Mutating an antibody Fv against a DUF2442 domain-containing protein

Target, a DUF2442 domain-containing protein from Hyphomicrobiales (residues unprefixed): MNSLAFETDDMRPVRAWCLDGEVHVALADGRAIATPIWWYPFLSELDDKALNDIELMYEGIWWTAIDEGISVKSMFLGIKAPGAKAPEKAA

Starting Fv (heavy chain H:, light chain L:, each numbered sequentially): VH: QVQLVQSGAEVKKPGSSVKVSCKASGYTFTDYGMHWVRQAPGQGLEWIGVILPGSGYTAYNQKFKGRATITADKSTSTAYMELSSLRSEDTAVYYCARAFYRYNKKEPAGEVWGQGTLVTVSS VL: QIQLTQSPSSLSASVGDRVTITCSASSSVMAVYWYQQKPGKAPKAWIYKTNNLLSGVPSRFSGSGSGTDYTLTISSLQPEDFATYYCQQLELPIWTFGGGTKVEIK

Modelled complex:
């Protein structure tokens, strides 16, 4: 039984990075998804080095520096961390 | 030595508030999140919420929204958890716990928990 | 949102037994942590990110699993392993604990 389409080899992260206020994940089948960093206010403690120190996992990505992660599923479903607030002047 | 030292036990009446402190030493306070967890007698662990002291970001277990307030004082490296409108079921040991992964240091230096603060709510 | 169900809630076993504790998530999670707690003491992190032992944790402990199903195994139970074990998941800085499994010797 397939639990969800997001936990397939096609949807496996193969690269991840943060740039220009976004979290980017490239997937094994050539698709990519980006979500705004403001969705994840818990990342506000990280400098650029730590923000880009990302471990790839089968279901998503993980920031070693704060021991927190987001799943690819959550990115596609639009799930934001508690207290996420859009900037007043979104680019 | 990384340490989290909590304030002493408290006995409270229903309807009042309690504020538990957690003083951190031996590390850079703003580099880690601080979580609060409680454990009622004979029961399991229950997450209350977290603060990231650098930014002031907080998040709470929905069960405690409206009653729990977590704060931090960077100048004293102290986190606080205040629970209002106390009920008898709030009787528990309250723990602070530091999140512990950091930039490319040694293996995780062991998770650090405070010693616990017993809060007893009785009429 | 995510619920973690541990099984069994308690067990009794003899020194030397192989003990397996399960943690089932209500929906897929990326990893779980395991904690050991002895009576009257704060919990201690024991296994992080599913299968990594914390420093000082005996090699008889192991963790495994993925998706919704995770396990902690003690290959040869020792008297000092009497404790309650909790699984935990953390995503979007929310901690969720399982209900605990109490391991009793004998």
């Amino acid at each position: 039984m397939n639990s969800l389409a997001f936990e397939t080899d096609d949807m496996r992260p193969v690269r991840a990075w943060c740039l220009d206020g976004e979290v980017h994940v490239a997937l094994a089948d050539g698709r990519a998804i980006a979500t705004p960093i403001w969705w994840y206010p818990f990342l506000s403690e990280l400098d650029d080095k730590a923000l880009n120190d990302i471990e790839l996992m089968y279901e998503g990505i993980w920031w070693t520096a704060i021991d927190e992660g987001i799943s690819v599923k959550s990115m596609f479903l639009g799930i934001k961390a508690p207290g996420a607030k859009a900037p007043e002047k979104a680019a | 030595q990384v340490q989290l030292v909590q304030s002493g036990a408290e006995v409270k009446k229903p309807g009042s508030s309690v504020k538990v402190s957690c003083k951190a030493s031996g590390y850079t306070f703003t580099d880690y999140g601080m979580h609060w967890v409680r454990q009622a007698p004979g029961q399991g662990l229950e997450w209350i919420g977290v603060i990231l002291p650098g930014s002031g970001y907080t998040a709470y277990n929905q069960k405690f929204k409206g009653r729990a307030t977590i704060t931090a004082d960077k100048s004293t490296s102290t986190a606080y958890m205040e629970l209002s409108s106390l009920r008898s079921e709030d009787t528990a040991v309250y723990y602070c716990a530091r999140a512990f992964y950091r930039y490319n240091k040694k293996e995780p230096a062991g998770e650090v928990w405070g010693q616990g603060t017993l809060v007893t709510v009785s009429s | 949102q995510i619920q973690l169900t541990q099984s069994p809630s308690s067990l009794s076993a003899s020194v030397g037994d192989r003990v397996t504790i399960t943690c089932s998530a209500s929906s897929s999670v990326m990893a779980v942590y395991w904690y050991q707690q002895k009576p009257g003491k704060a919990p201690k992190a024991w296994i992080y990110k599913t299968n990594n032992l914390l420093s000082g944790v005996p090699s008889r402990f192991s963790g495994s699993g993925s998706g919704t199903d995770y396990t902690l195994t003690i290959s040869s139970l020792q008297p000092e392993d009497f404790a309650t074990y909790y699984c935990q998941q953390l995503e979007l800085p929310i901690w969720t604990f399982g209900g605990g499994t109490k391991v009793e010797i004998k």

All structures, and all judgments of whether a mutation raised, lowered or preserved binding, were computed rather than measured.

1. For H:Y101N + L:E91K, the predicted binding verdict was unfavorable. In the parent, here the starting Fv, H:Y101 rested against T64 and D67, while L:E91 only grazed E68. The candidate could not be placed reliably on the target. Losing the broad aromatic surface was a plausible cause, but its effect could not be separated from the charge reversal.

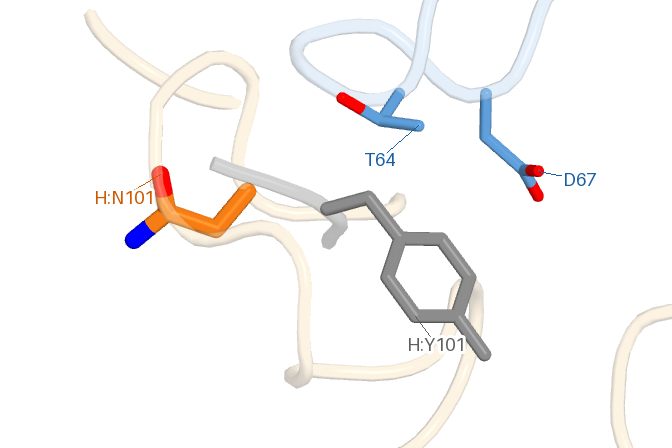
H:Y101N, with the old side chain in gray, the new one in orange, and target residues T64 and D67 in blue. In every panel, a dashed line is a polar contact in that particular model; only those that persist from model to model count as bonds in the text.

2. With H:Y57I + L:V29K, predicted binding deteriorated sharply relative to the parent. H:Y57 had lain against P41 and F42 and hydrogen-bonded to the P82 backbone, whereas L:V29 had hardly reached E59. No dependable pose emerged. Isoleucine offers neither a ring nor a hydroxyl, although the added lysine may also have contributed.

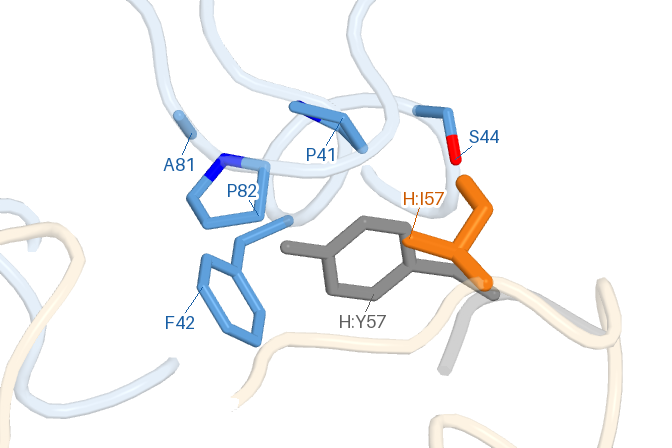
H:Y57I beside target residues P41, F42 and P82.

3. The modelled interaction of the L:L92F variant lost strength against the parent. The leucine had nestled among Y40, F42 and A81, and the candidate's binding mode was uncertain. Since phenylalanine is also hydrophobic, the likely problem was shape: a larger, rigid ring may not have fitted where the branched side chain did.

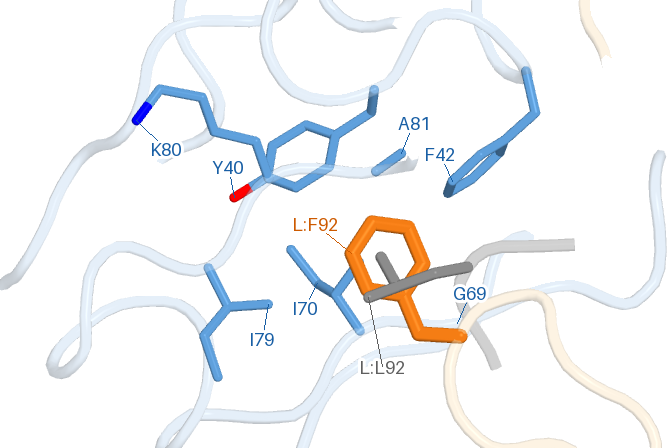
L:L92F among target residues Y40, F42, I70 and A81.

4. According to the structural model, H:Y57I + H:Y101R decreased binding to the target. This removed the tyrosine serving P41, F42 and P82 along with the one covering T64 and D67. Arginine might seem a natural partner for acidic D67, but there was no trustworthy pose to show such a pairing, and neither mutation could be blamed alone.

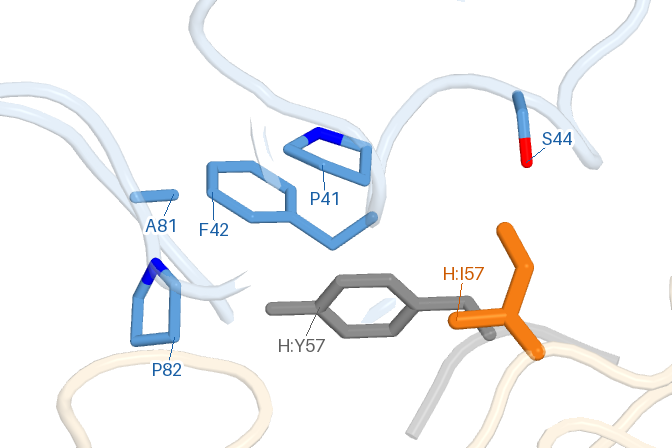
H:Y57I with target residues P41, F42, S44, A81 and P82.

5. The computed binding outcome for H:G54L, compared with the parent, was a wash. This CDR-H2 glycine had only brushed E45. Leucine made fuller contact with it, as did neighboring H:S55, but H:S55 gave up its hydrogen bond to S44. The changes may have offset each other, and the mutation was not kept.

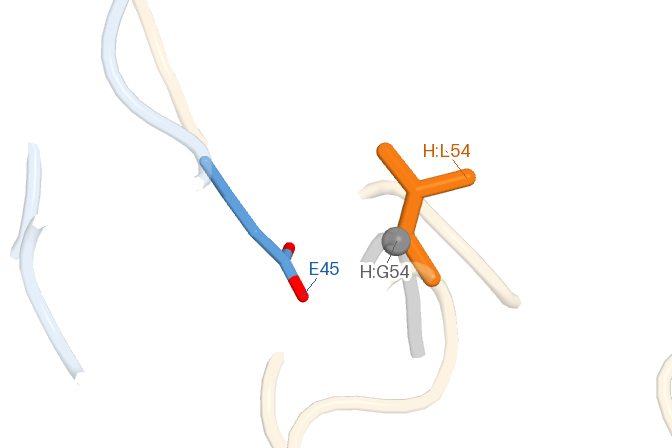
H:G54L next to target residue E45.

6. H:R102Y + L:L90T was predicted to make the Fv bind far worse. Both original residues had been marginal contacts, H:R102 with A65 and L:L90 with D67 and E68, and the candidate had no well-defined placement. Such light contacts did not explain so large a loss. A change in the shape of either CDR3 loop was one possibility.

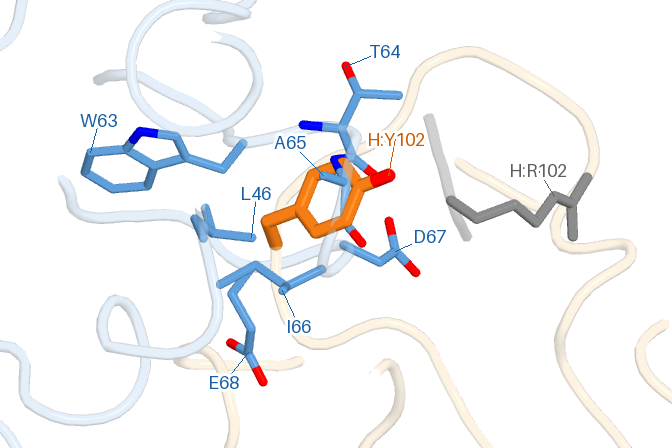
H:R102Y overlaid on the parent's pose, near target residues T64, A65, I66 and D67.

7. For L:M30G + L:K49D, the computed verdict on binding was strongly unfavorable. L:M30 had filled a patch including M57, I61, W62 and I70, while L:K49 had formed a salt bridge with E55 and leaned on W62. No reliable complex was obtained. Either change could have hurt, since glycine leaves the patch unfilled and aspartate brings a negative charge toward E55.

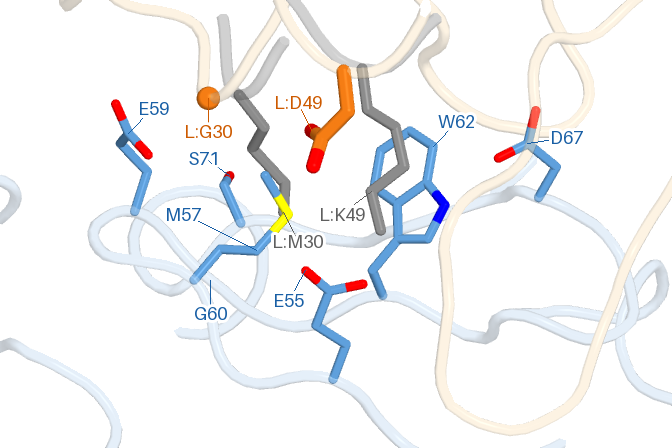
L:M30G + L:K49D overlaid on the parent's pose, with target residues E55, M57 and W62.

8. With H:Y57F, modelled binding deteriorated greatly relative to the parent. Phenylalanine kept the ring that had met P41 and F42 and removed only the hydroxyl, yet the pose became uncertain. This suggested that the hydrogen bond to the P82 backbone was an important anchor and that an aromatic ring alone was insufficient.

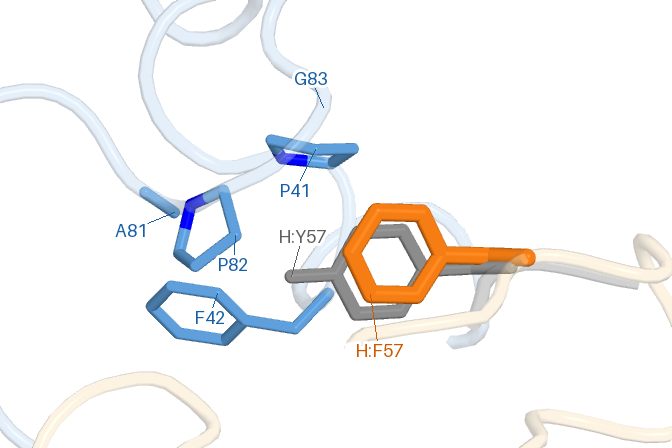
H:Y57F overlaid on the parent's pose, beside target residues P41, F42 and P82.

9. The predicted interaction of the H:Y57H variant lost much of the parent's strength. No convincing pose was found. Histidine is aromatic and can hydrogen-bond, but it is shorter than tyrosine, so it probably could not cover P41 and F42 while also reaching the P82 backbone. The starting Fv remained the parent.

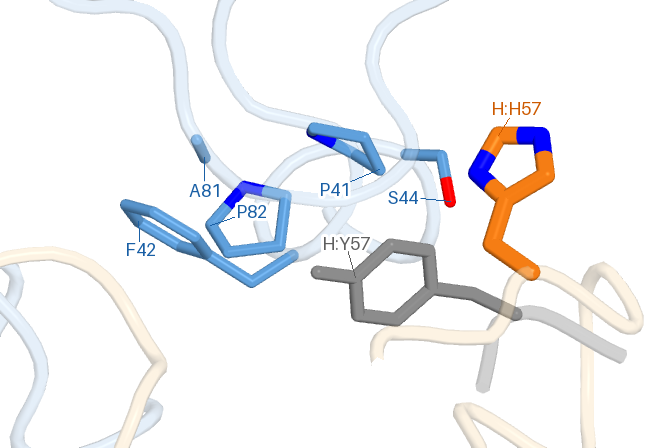
H:Y57H near target residues P41, F42 and P82.

10. In the structural model, H:R102P + L:A31L increased binding to the target. L:A31 had scarcely reached M57, whereas leucine settled against W62, a good match of aliphatic and aromatic surfaces. H:P102 only skimmed A65, as the arginine had, although it may have stiffened CDR-H3. The gain came despite losing the H:S55 hydrogen bond to S44 and the L:K49 contact with W62. This candidate did not separate the two mutations, and both were carried forward.

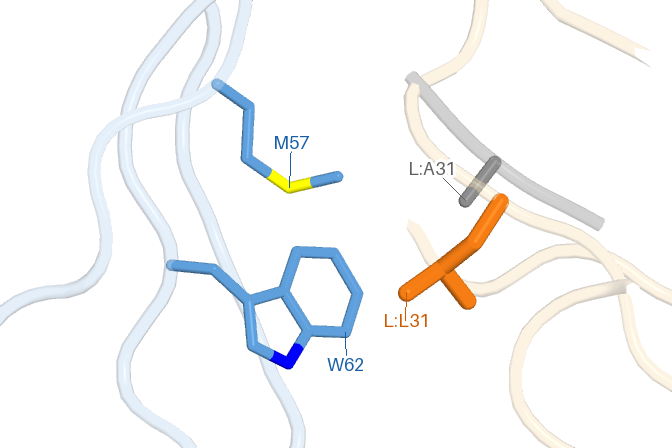
L:A31L with target residues M57 and W62.

11. Against the new parent, the predicted binding outcome for H:L52I was a large loss. The leucine had sat against F42 and E45, and the candidate could not be positioned with confidence. Isoleucine is the same size but branches closer to the backbone, so the position appeared to depend on exact shape.

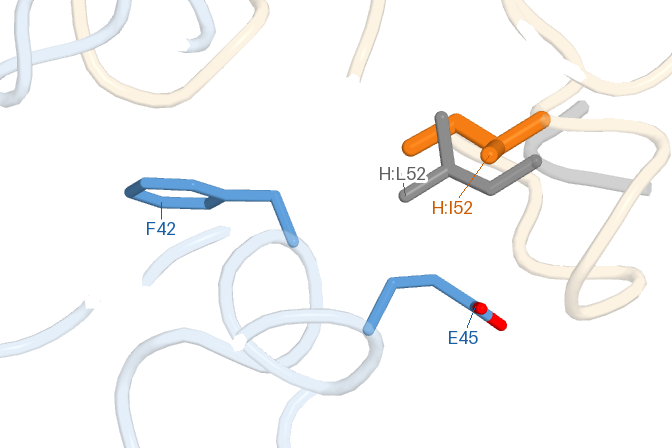
H:L52I beside target residues F42 and E45.

12. L:M30T + L:L92N was computed to make the Fv bind much worse. L:M30 had covered the patch around M57, W62 and I70. L:L92 had touched Y40, F42, I70 and A81, with its backbone hydrogen-bonded to E68. The new pose was unresolved, but putting small polar side chains at both sites presumably sacrificed hydrophobic burial.

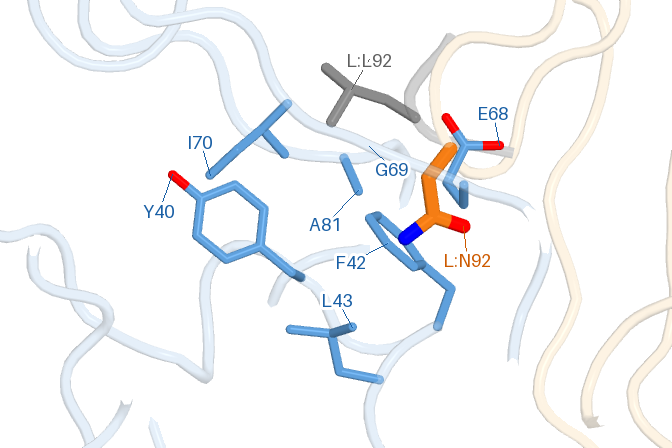
L:L92N overlaid on the parent's pose, among target residues Y40, F42, E68, I70 and A81.

13. For L:L90H, the predicted binding verdict was strongly favorable. Leucine had made only glancing contact with W62, D67 and E68. Histidine pressed against W62 and D67 and hydrogen-bonded to the D67 backbone, and elsewhere H:K106 gained contact with T64. A flat ring with polar nitrogens seemed well suited to a spot where aromatic surface meets polar groups. This candidate became the parent.

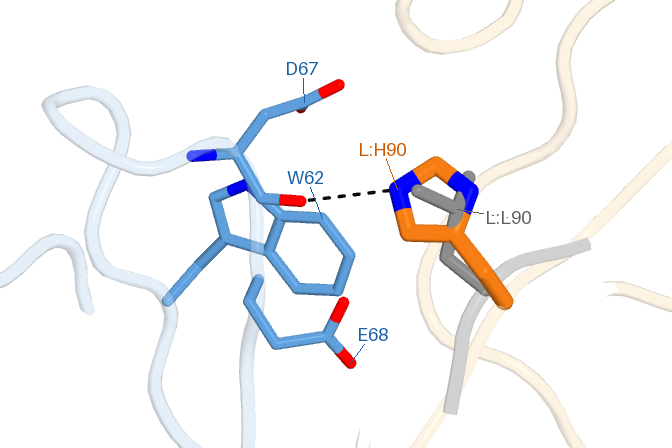
L:L90H with target residues W62, D67 and E68.

14. With the reversion L:L31A, computed binding deteriorated relative to the parent. Alanine lost the contact with W62 and found no stable replacement. L:H90 picked up E68, but H:N104 parted from A50, and T64 lost both its contact with H:K106 and its hydrogen bond from L:K49. This isolated change supported a contribution from L:L31 itself, and the leucine stayed.

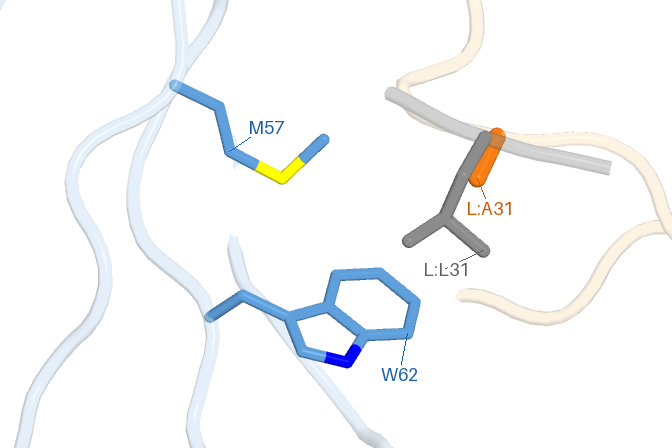
L:L31A near target residues M57 and W62.

15. The modelled interaction of the L:M30H + L:L92S variant was far weaker than the parent's. The mutations replaced the methionine lying across M57, W62 and I70 and the leucine beside Y40, F42 and A81, leaving no credible pose. Histidine is more rigid and polar than methionine, and serine is much smaller than leucine, so either could have fitted poorly.

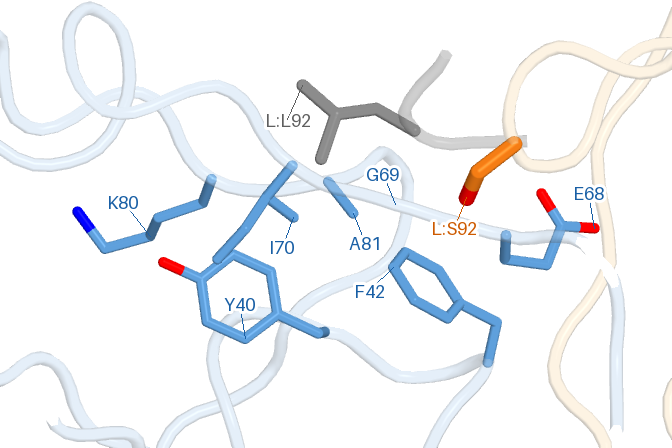
L:L92S among target residues Y40, F42, I70 and A81.

16. According to the model, H:G54L + L:Y33W left binding essentially unaffected. H:L54 again made closer contact with E45. L:Y33 had hydrogen-bonded to D67, and tryptophan exchanged that bond for surface contact with W62 and D67. The extra packing may have just compensated for the lost polar interaction. Neither mutation was kept.

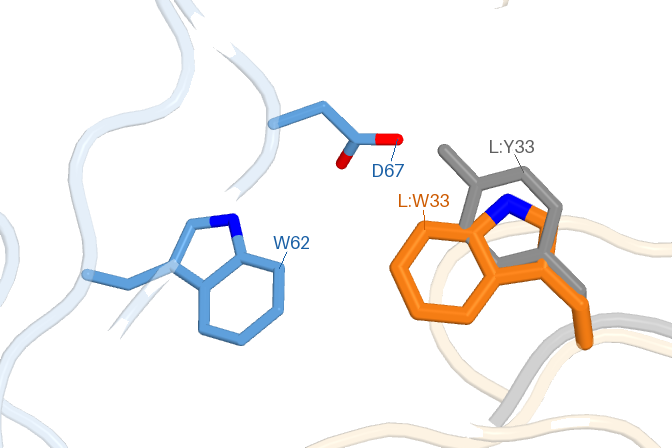
L:Y33W beside target residues W62 and D67.

17. The computed binding outcome for H:Y103V + L:P93A, compared with the parent, was a gain. Valine preserved the tyrosine's contacts with E45 and I66. L:P93 had touched F42, whereas L:A93 hydrogen-bonded through its backbone to E68, plausibly using the amide hydrogen that proline lacks. Contacts also appeared between H:S55 and E45, H:K106 and A65, and L:E91 and I70, while H:N104 left A50. Neither mutation could be credited alone, and both entered the parent.

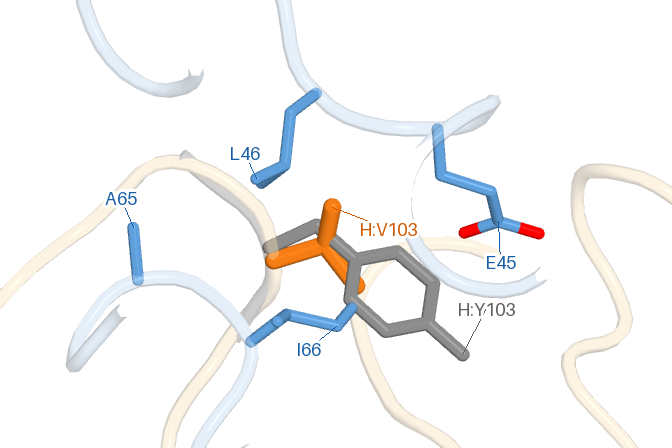
H:Y103V with target residues E45, L46, A65 and I66.

18. H:N104L + L:E91H was predicted to make the Fv bind worse. H:L104 kept the contact with L46 and the main-chain bond to A65, but lost asparagine's hydrogen bonds to the E45 and D47 backbones. L:H91 still met I70 and bonded to the S71 backbone, but lost glutamate's bond to the S71 side chain. H:K106 also left A65, and L:L92 lost its main-chain bond to G69. New contacts of L:L31 with M57 and L:L92 with F42 apparently did not repay these losses, so the parent was retained.

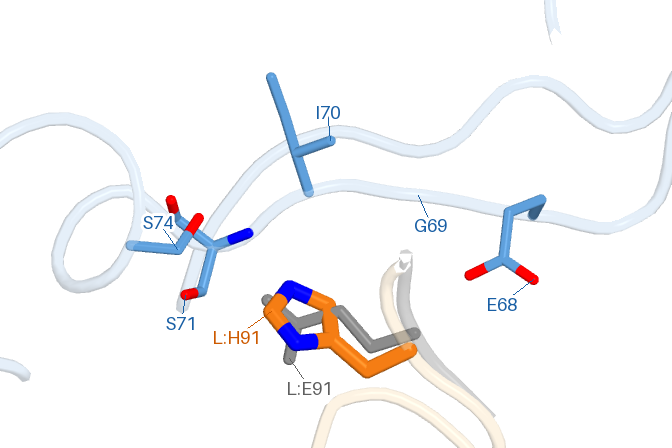
L:E91H near target residues G69, I70 and S71.

The best design overall was candidate 17, carrying H:R102P + H:Y103V + L:A31L + L:L90H + L:P93A. It had a confidently modelled interface and was predicted to bind far better than the starting Fv.

Final sequence: VH: QVQLVQSGAEVKKPGSSVKVSCKASGYTFTDYGMHWVRQAPGQGLEWIGVILPGSGYTAYNQKFKGRATITADKSTSTAYMELSSLRSEDTAVYYCARAFYPVNKKEPAGEVWGQGTLVTVSS VL: QIQLTQSPSSLSASVGDRVTITCSASSSVMLVYWYQQKPGKAPKAWIYKTNNLLSGVPSRFSGSGSGTDYTLTISSLQPEDFATYYCQQHELAIWTFGGGTKVEIK

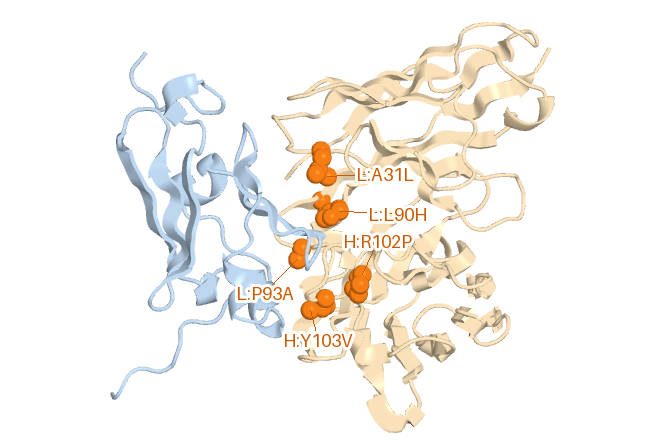
The whole final complex, with the target in pale blue, the binder in pale orange, and side chains that differ from the start as orange spheres.

On the heavy chain, the predictions favor tyrosine at H:57, with its ring against P41 and F42 and its hydroxyl reaching the P82 backbone, and leucine at H:52 against F42 and E45. Evidence from paired mutations, which is less direct, supports keeping aromatic H:Y101 over T64 and D67 and polar H:N104 against the target backbone. Valine appears sufficient at H:103, and proline is accommodated at H:102.

On the light chain, the predictions favor surrounding W62 with a leucine at L:31 and a histidine at L:90 that also hydrogen-bonds to D67, and placing a leucine at L:92 against Y40 and A81. The contacts and paired mutations further point to a flexible hydrophobic L:M30, a positive L:K49 opposite E55, a hydrogen-bonding L:E91 at S71, and a backbone at L:93 that is free to bond to E68.

The predictions argue against making the hydrophobic anchors small or polar, and trading hydrogen bonds for extra bulk brought no benefit. Even conservative swaps at well-fitted positions (H:Y57F, H:L52I, L:L92F) lowered predicted binding. What they most clearly favor is leaving those anchors intact and giving marginal positions near W62 and D67 side chains that can engage the target.